Interviewer: The site on this DUF2846 domain-containing protein from Paraburkholderia mixes greasy loop residues with acidic and basic ones, so a binder must cover the former while accommodating the latter.

The target sequence is: MAVATISVAACGATPAERVPFRAVPAERIVKAGYTEPGGGKIAVDVRRERTDNVVVRFRDVLVYVDGERVTDLMNGEYVVFFLSPGVHRLAVSTQFDPVRELQFLVTADPRYTNRASVTFKPDHRVELRRVAQ

The starting minibinder is: SERELRQKKQQLKNAKEVLQGVREYIRKEGGKLSEEDLQALYDIIEWKKRLIPRLEREIARLEREIAQQ

Predicted starting complex, target first:
Amino acid sequence: MAVATISVAACGATPAERVPFRAVPAERIVKAGYTEPGGGKIAVDVRRERTDNVVVRFRDVLVYVDGERVTDLMNGEYVVFFLSPGVHRLAVSTQFDPVRELQFLVTADPRYTNRASVTFKPDHRVELRRVAQ
Amino acid sequence: SERELRQKKQQLKNAKEVLQGVREYIRKEGGKLSEEDLQALYDIIEWKKRLIPRLEREIARLEREIAQQ
Repeated sequence: MAVATISVAACGATPAERVPFRAVPAERIVKAGYTEPGGGKIAVDVRRERTDNVVVRFRDVLVYVDGERVTDLMNGEYVVFFLSPGVHRLAVSTQFDPVRELQFLVTADPRYTNRASVTFKPDHRVELRRVAQ
Repeated sequence: SERELRQKKQQLKNAKEVLQGVREYIRKEGGKLSEEDLQALYDIIEWKKRLIPRLEREIARLEREIAQQ
């Protein structure tokens, strides 16, 4: 059995594996009504996965809900929308990608997660995907 | 509107911060980057250099419109 032992890791090692996601500041939300809780609305988390790939990390990702541009996302940021139950259109674009749209069922059913992830493919195209439960 | 003006000012601040961040990244890490990666960073720089004056003009226009109402 091989055991990895780090006998002095606590003295100078910093975990480099994860940096917490940062919330988009409120002043970057450009459309009212999408980020305010209440009225039977359900939280929908949309996050842009952190990458060190310089080709894509500095691109603007614009985020749309039901055809309206609501905010952007920088590398490693997230936004929480509060949306009525039902099917919504979540979408993203960049300077170099057309709008990529996802039909997203917002639901209180605990079998489903109301989370979407923004990533970049190996060919540098933006991708928006629902996060599986 | 004053909401639109505030939002444009935030977009300008963000654009300037990204531009500064990309330039600083090149200064610190540019020698390690492939030519392709470096060109991608310069493309972002050029995009922001065009965007910033456009935002500044839009802000000036909004300030004039608000002042005239």

How do they meet?

Designer: Through two binder helices. The first runs from the target's Glu27 and Val30 to its Phe58, while the second lies along its Val54, Val55, Arg59, Asp60 and Phe96. Every structure and binding effect here is a computer prediction, not a measurement.

Interviewer: The first round changes the binder's glutamine 7 to asparagine and asparagine 14 to glutamine. Gln7 hydrogen-bonds to the target's Ile29 backbone and rests on Val30, while Asn14 grazes Arg28, Asp72 and Met74. How does the pair alter the interaction?

Designer: The predicted interaction is enhanced, and both replacements are kept. Asn7 bonds to the target's Glu27 backbone instead, and Gln14 brushes Arg28 and Met74. The new amide lengths may fit better, but neither can be credited alone.

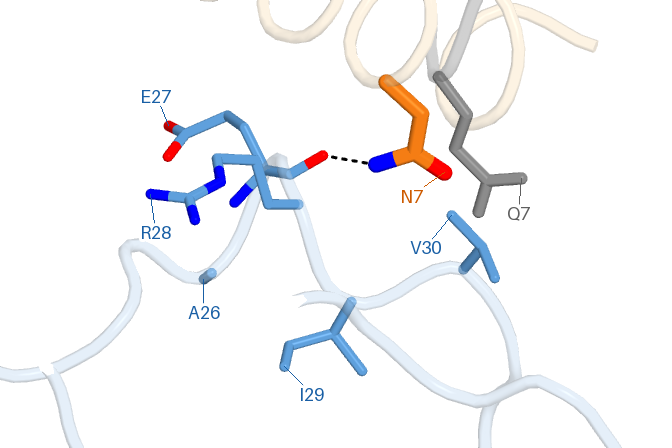
Glutamine 7 to asparagine near the target's Glu27, Ile29 and Val30, with the old side chain gray, the new one orange and target residues blue. These views use one predicted model apiece and draw its polar contacts as dashes; the text goes by what most predictions agree on, which may be fewer bonds.

Interviewer: On the second helix, Ile44 sits against the target's Arg59 and Phe96. Would you expect isoleucine 44 to phenylalanine to help engagement?

Designer: No, it should hinder engagement, so Ile44 stays. The ring meets the target's Phe58 and Arg59 but leaves Phe96. The binder also loses Asn7's backbone bond and Asp37's contact with the target's Val55, suggesting that the bulk shifts its seating.

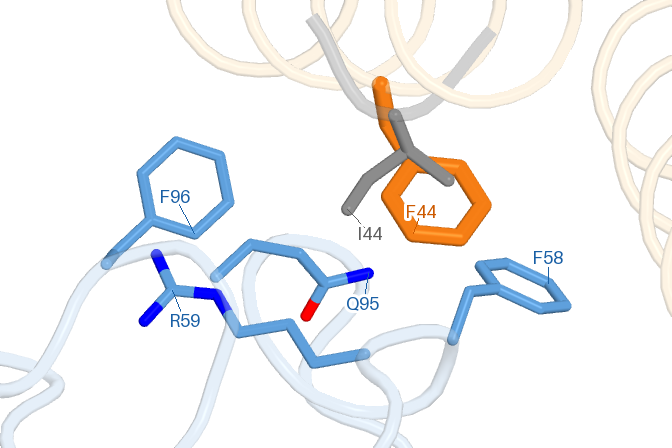
Isoleucine 44 to phenylalanine, with the target's Phe58, Arg59 and Phe96.

Interviewer: Gln11, on the first helix, only skims the target's Val30. Does glutamine 11 to phenylalanine strengthen or weaken the complex?

Designer: It strengthens the modelled complex and joins the best design so far. Phe11 lies against the target's Arg28, Val30 and Asp72, and the binder's Arg3 gains a hydrogen bond to the Ile29 backbone. A broad ring probably covers surface that glutamine leaves exposed.

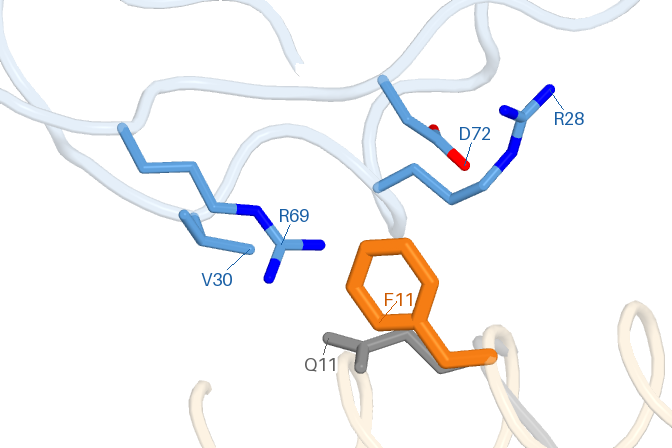
Glutamine 11 to phenylalanine, with the target's Arg28, Val30 and Asp72.

Interviewer: Asp37, on the second helix, touches the target's Val54 and Val55. What does aspartate 37 to tryptophan do to the interaction?

Designer: The predicted interaction is greatly diminished, and Asp37 remains. Tryptophan touches the same valines, so the contacts don't explain the loss. Its large indole may simply be hard to accommodate.

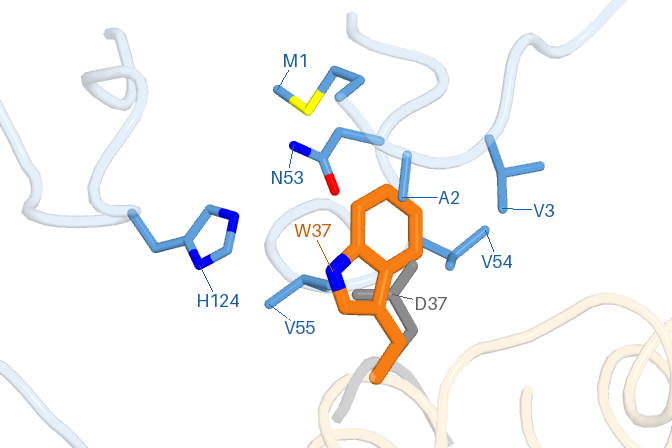
Aspartate 37 to tryptophan, with the target's Val54 and Val55.

Interviewer: A turn along, Ala40 rests on the target's Val55. Should alanine 40 to glycine help the binder engage?

Designer: No, predicted engagement seems essentially unaffected, and alanine is retained. Glycine hardly reaches Val55, and the binder's Ile44 loses touch with the target's Arg59. The methyl group apparently contributes little.

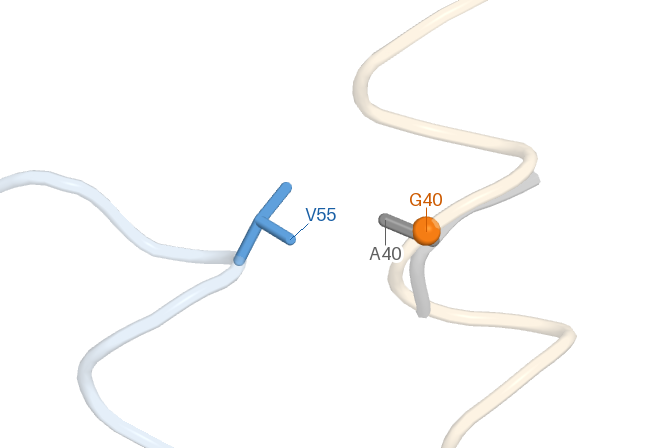
Alanine 40 to glycine, with the target's Val55.

Interviewer: Phe11 covers the target's Arg28, Val30 and Asp72. Is the complex stronger or weaker with phenylalanine 11 to lysine?

Designer: Weaker, by prediction, so the ring stays. Lys11 forms a salt bridge with Asp72, and the binder's Arg6 picks up the target's Glu27, but the packing at position 11 is gone. An exposed charge pair competes with water and probably cannot repay that loss.

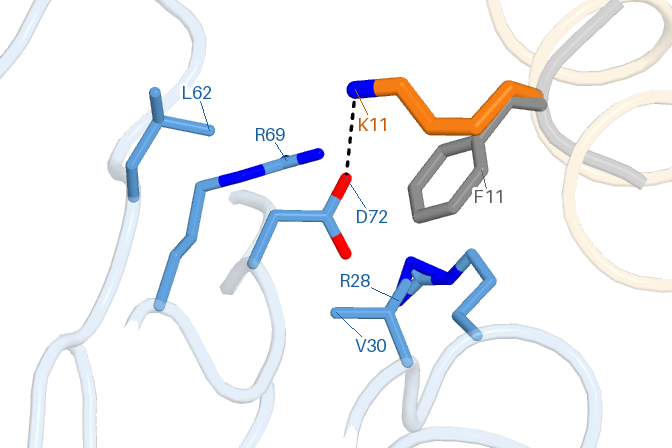
Phenylalanine 11 to lysine, with the target's Arg28, Val30 and Asp72.

Interviewer: This round combines glutamine 14 to glutamate with alanine 40 to glycine. In the best design so far, Gln14 now hydrogen-bonds to the target's Arg28 and Asp72 and leans on Arg28 and Met74, while Ala40 touches Val55. How does the interaction change?

Designer: The computed interaction is diminished, and neither is adopted. Glu14 keeps the packing and forms a salt bridge with Arg28, but brings negative charge close to Asp72. Gly40 has no lasting contact, and the binder's Ile44 again loses the target's Arg59. Since glycine alone makes little difference, repulsion at position 14 is the likelier cause, though glutamate is not tried separately.

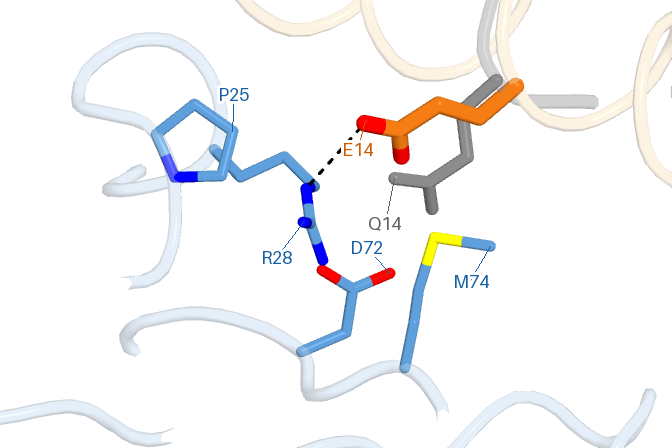
Glutamine 14 to glutamate, with the target's Arg28, Asp72 and Met74.

Interviewer: With Gln14 still linking the target's Arg28 and Asp72 beside Met74, would you expect glutamine 14 to threonine to help?

Designer: No, it should hinder engagement severely, so glutamine is kept. Thr14 touches only Met74 and makes neither hydrogen bond. It is probably too short, whereas glutamine's neutral amide can reach out to accept a bond from arginine and donate one to aspartate.

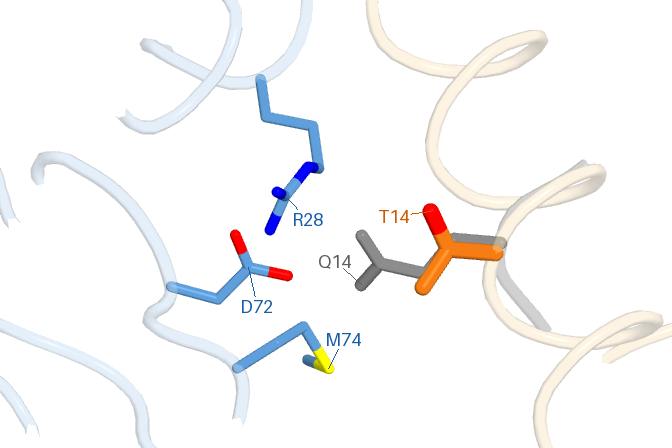
Glutamine 14 to threonine, with the target's Arg28, Asp72 and Met74.

Interviewer: Back to Ala40, against the target's Val55. Does alanine 40 to glutamine strengthen or weaken the complex?

Designer: It does neither appreciably in the prediction, and Ala40 stays. Gln40 holds on to Val55 and adds a hydrogen bond to the target's Arg59. Ordering a flexible side chain may cost what that bond earns. With glycine also tolerated, this position looks permissive.

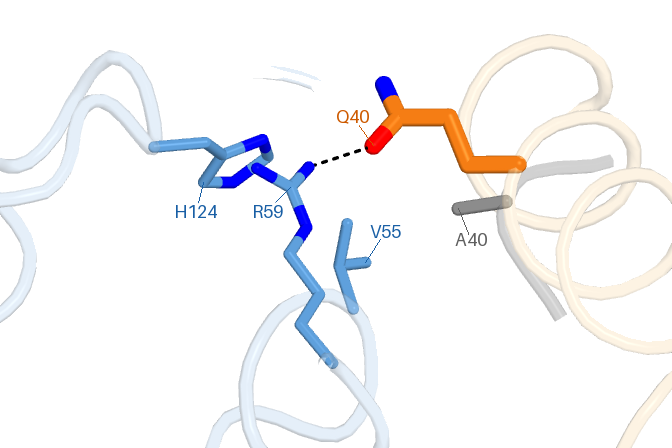
Alanine 40 to glutamine, with the target's Val55 and Arg59.

Interviewer: Lys48, on the second helix, forms a salt bridge with the target's Asp60. How does lysine 48 to arginine alter the interaction?

Designer: It diminishes the predicted interaction, so lysine remains. Arg48 preserves the bridge and even adds a hydrogen bond to the target's Phe58 backbone. Those contacts don't account for the result, though the wider guanidinium group might fit less comfortably.

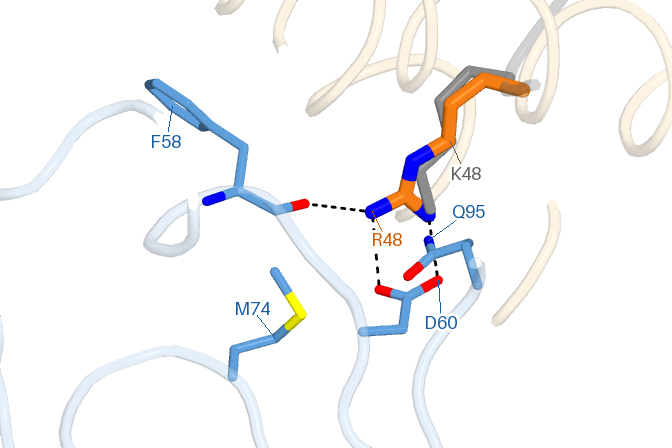
Lysine 48 to arginine, with the target's Phe58 and Asp60.

Interviewer: Gln10, on the first helix, lies against the target's Glu27 and Arg28. Is glutamine 10 to glutamate likely to help?

Designer: No, modelled engagement is about the same, and Gln10 is retained. Glu10 touches both residues, putting like charge near Glu27, while the binder's Asp43 loses contact with the target's Phe96. Nearby Arg28 may offset the repulsion.

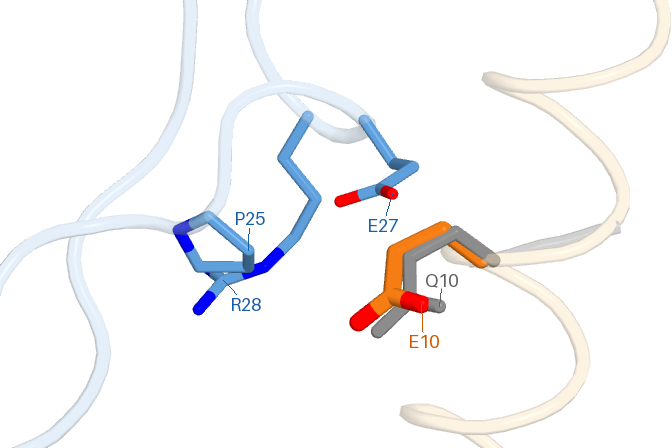
Glutamine 10 to glutamate, with the target's Glu27 and Arg28.

Interviewer: Ile44 currently nestles among the target's Phe58, Arg59 and Phe96. Does isoleucine 44 to lysine make the complex stronger or weaker?

Designer: Far weaker, as predicted, and isoleucine stays. The variant has no reliable bound arrangement, so I can't describe its contacts. Burying a positive charge between aromatic rings and beside an arginine would plausibly be costly. Since phenylalanine also falls short, both shape and hydrophobicity seem to matter.

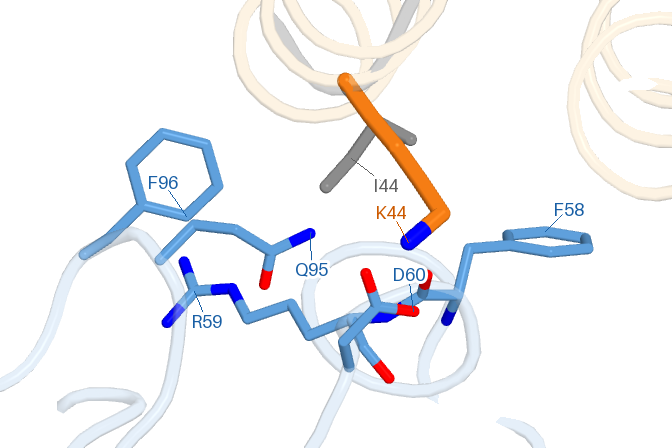
Isoleucine 44 to lysine, laid onto the earlier design's pose, with the target's Phe58, Arg59 and Phe96.

Interviewer: Glu36, on the second helix, makes no consistent contact with the target. What effect does glutamate 36 to phenylalanine have?

Designer: The predicted interaction is enhanced, and this becomes the best design so far. Phe36 settles against the target's Val55 and His124. The ring probably extends the interface over surface that was going unused.

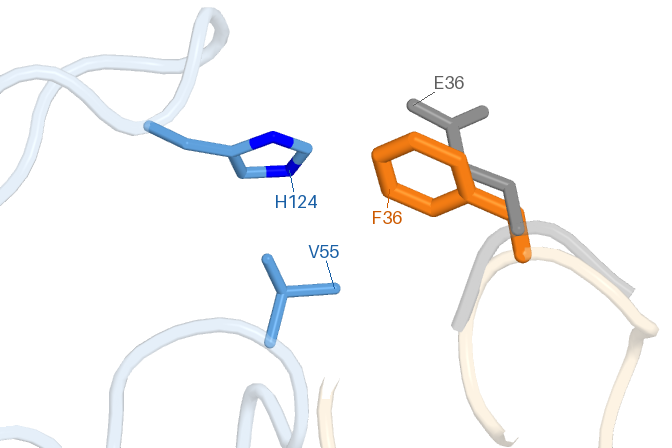
Glutamate 36 to phenylalanine, with the target's Val55 and His124.

Interviewer: Leu51, further along that helix, also has no stable target contact. Would you expect leucine 51 to glutamate to help engagement?

Designer: Yes, it should help, and it is carried forward. Yet Glu51 sits near the target's Asp60, a like charge. The binder's Phe11 regains a contact with the target's Asp72 that comes and goes between models, but that hardly explains the gain. Perhaps glutamate suits an exposed position better than leucine does.

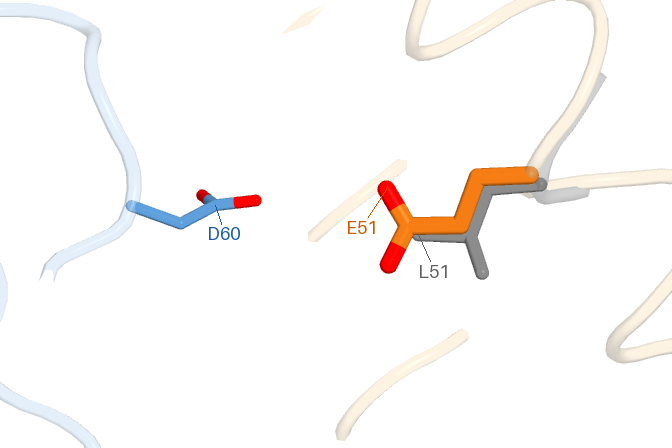
Leucine 51 to glutamate, with the target's Asp60.

Interviewer: Leu41, also on the second helix, fits against the target's Val54 and Phe58. Does leucine 41 to phenylalanine strengthen or weaken the complex?

Designer: It weakens the computed complex greatly, so Leu41 stays. No trustworthy binding position emerges for the variant. I infer that a larger, rigid ring cannot occupy the space leucine fills.

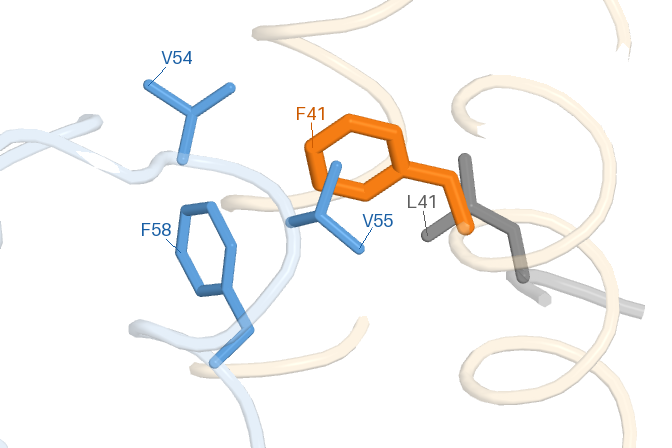
Leucine 41 to phenylalanine, with the target's Val54, Val55 and Phe58.

Interviewer: Phe11 lies across the target's Arg28, Val30 and Asp72. How does phenylalanine 11 to methionine alter the interaction?

Designer: The predicted interaction is diminished, and phenylalanine is kept. Met11 gives up that packing and merely brushes the target's Arg69. Taken with glutamine and lysine, this suggests that a flat ring suits the patch better than a flexible chain, even a hydrophobic one.

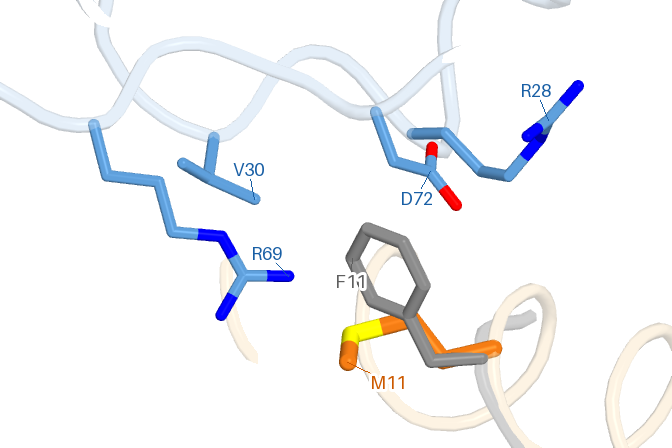
Phenylalanine 11 to methionine, with the target's Arg28, Val30, Arg69 and Asp72.

Interviewer: Which design comes out best overall?

Designer: The one carrying Asn7, Phe11, Gln14, Phe36 and Glu51. It is predicted to bind far better than the starting design, with a confidently modelled interface.

Its sequence is: SERELRNKKQFLKQAKEVLQGVREYIRKEGGKLSEFDLQALYDIIEWKKREIPRLEREIARLEREIAQQ

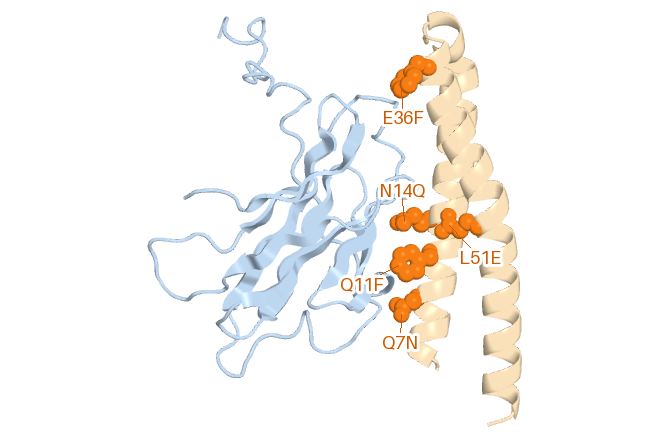
The whole final complex, with the target pale blue, the binder pale orange and side chains that differ from the start as orange spheres.

Interviewer: So what does this target want from a binder?

Designer: On the first helix, the predictions favor an aromatic ring at 11 over the target's Arg28 and Val30, and a long, neutral amide at 14 linking Arg28 and Asp72. The binder's Arg3 and Asn7 bond to the target's backbone, though Asn7's own contribution is not isolated.

On the second helix, they favor branched aliphatic side chains, Leu41 and Ile44, around the target's Phe58, lysine at 48 facing Asp60, and a ring at 36 over Val55 and His124. Glutamate beats leucine at 51 for unclear reasons, while positions 10 and 40 tolerate the replacements tried.

They argue against bulky rings at 37, 41 and 44, positive charge at 44, arginine at 48, flexible chains at 11, and a short or probably an acidic residue at 14. An added hydrogen bond or salt bridge does not by itself bring better predicted binding here.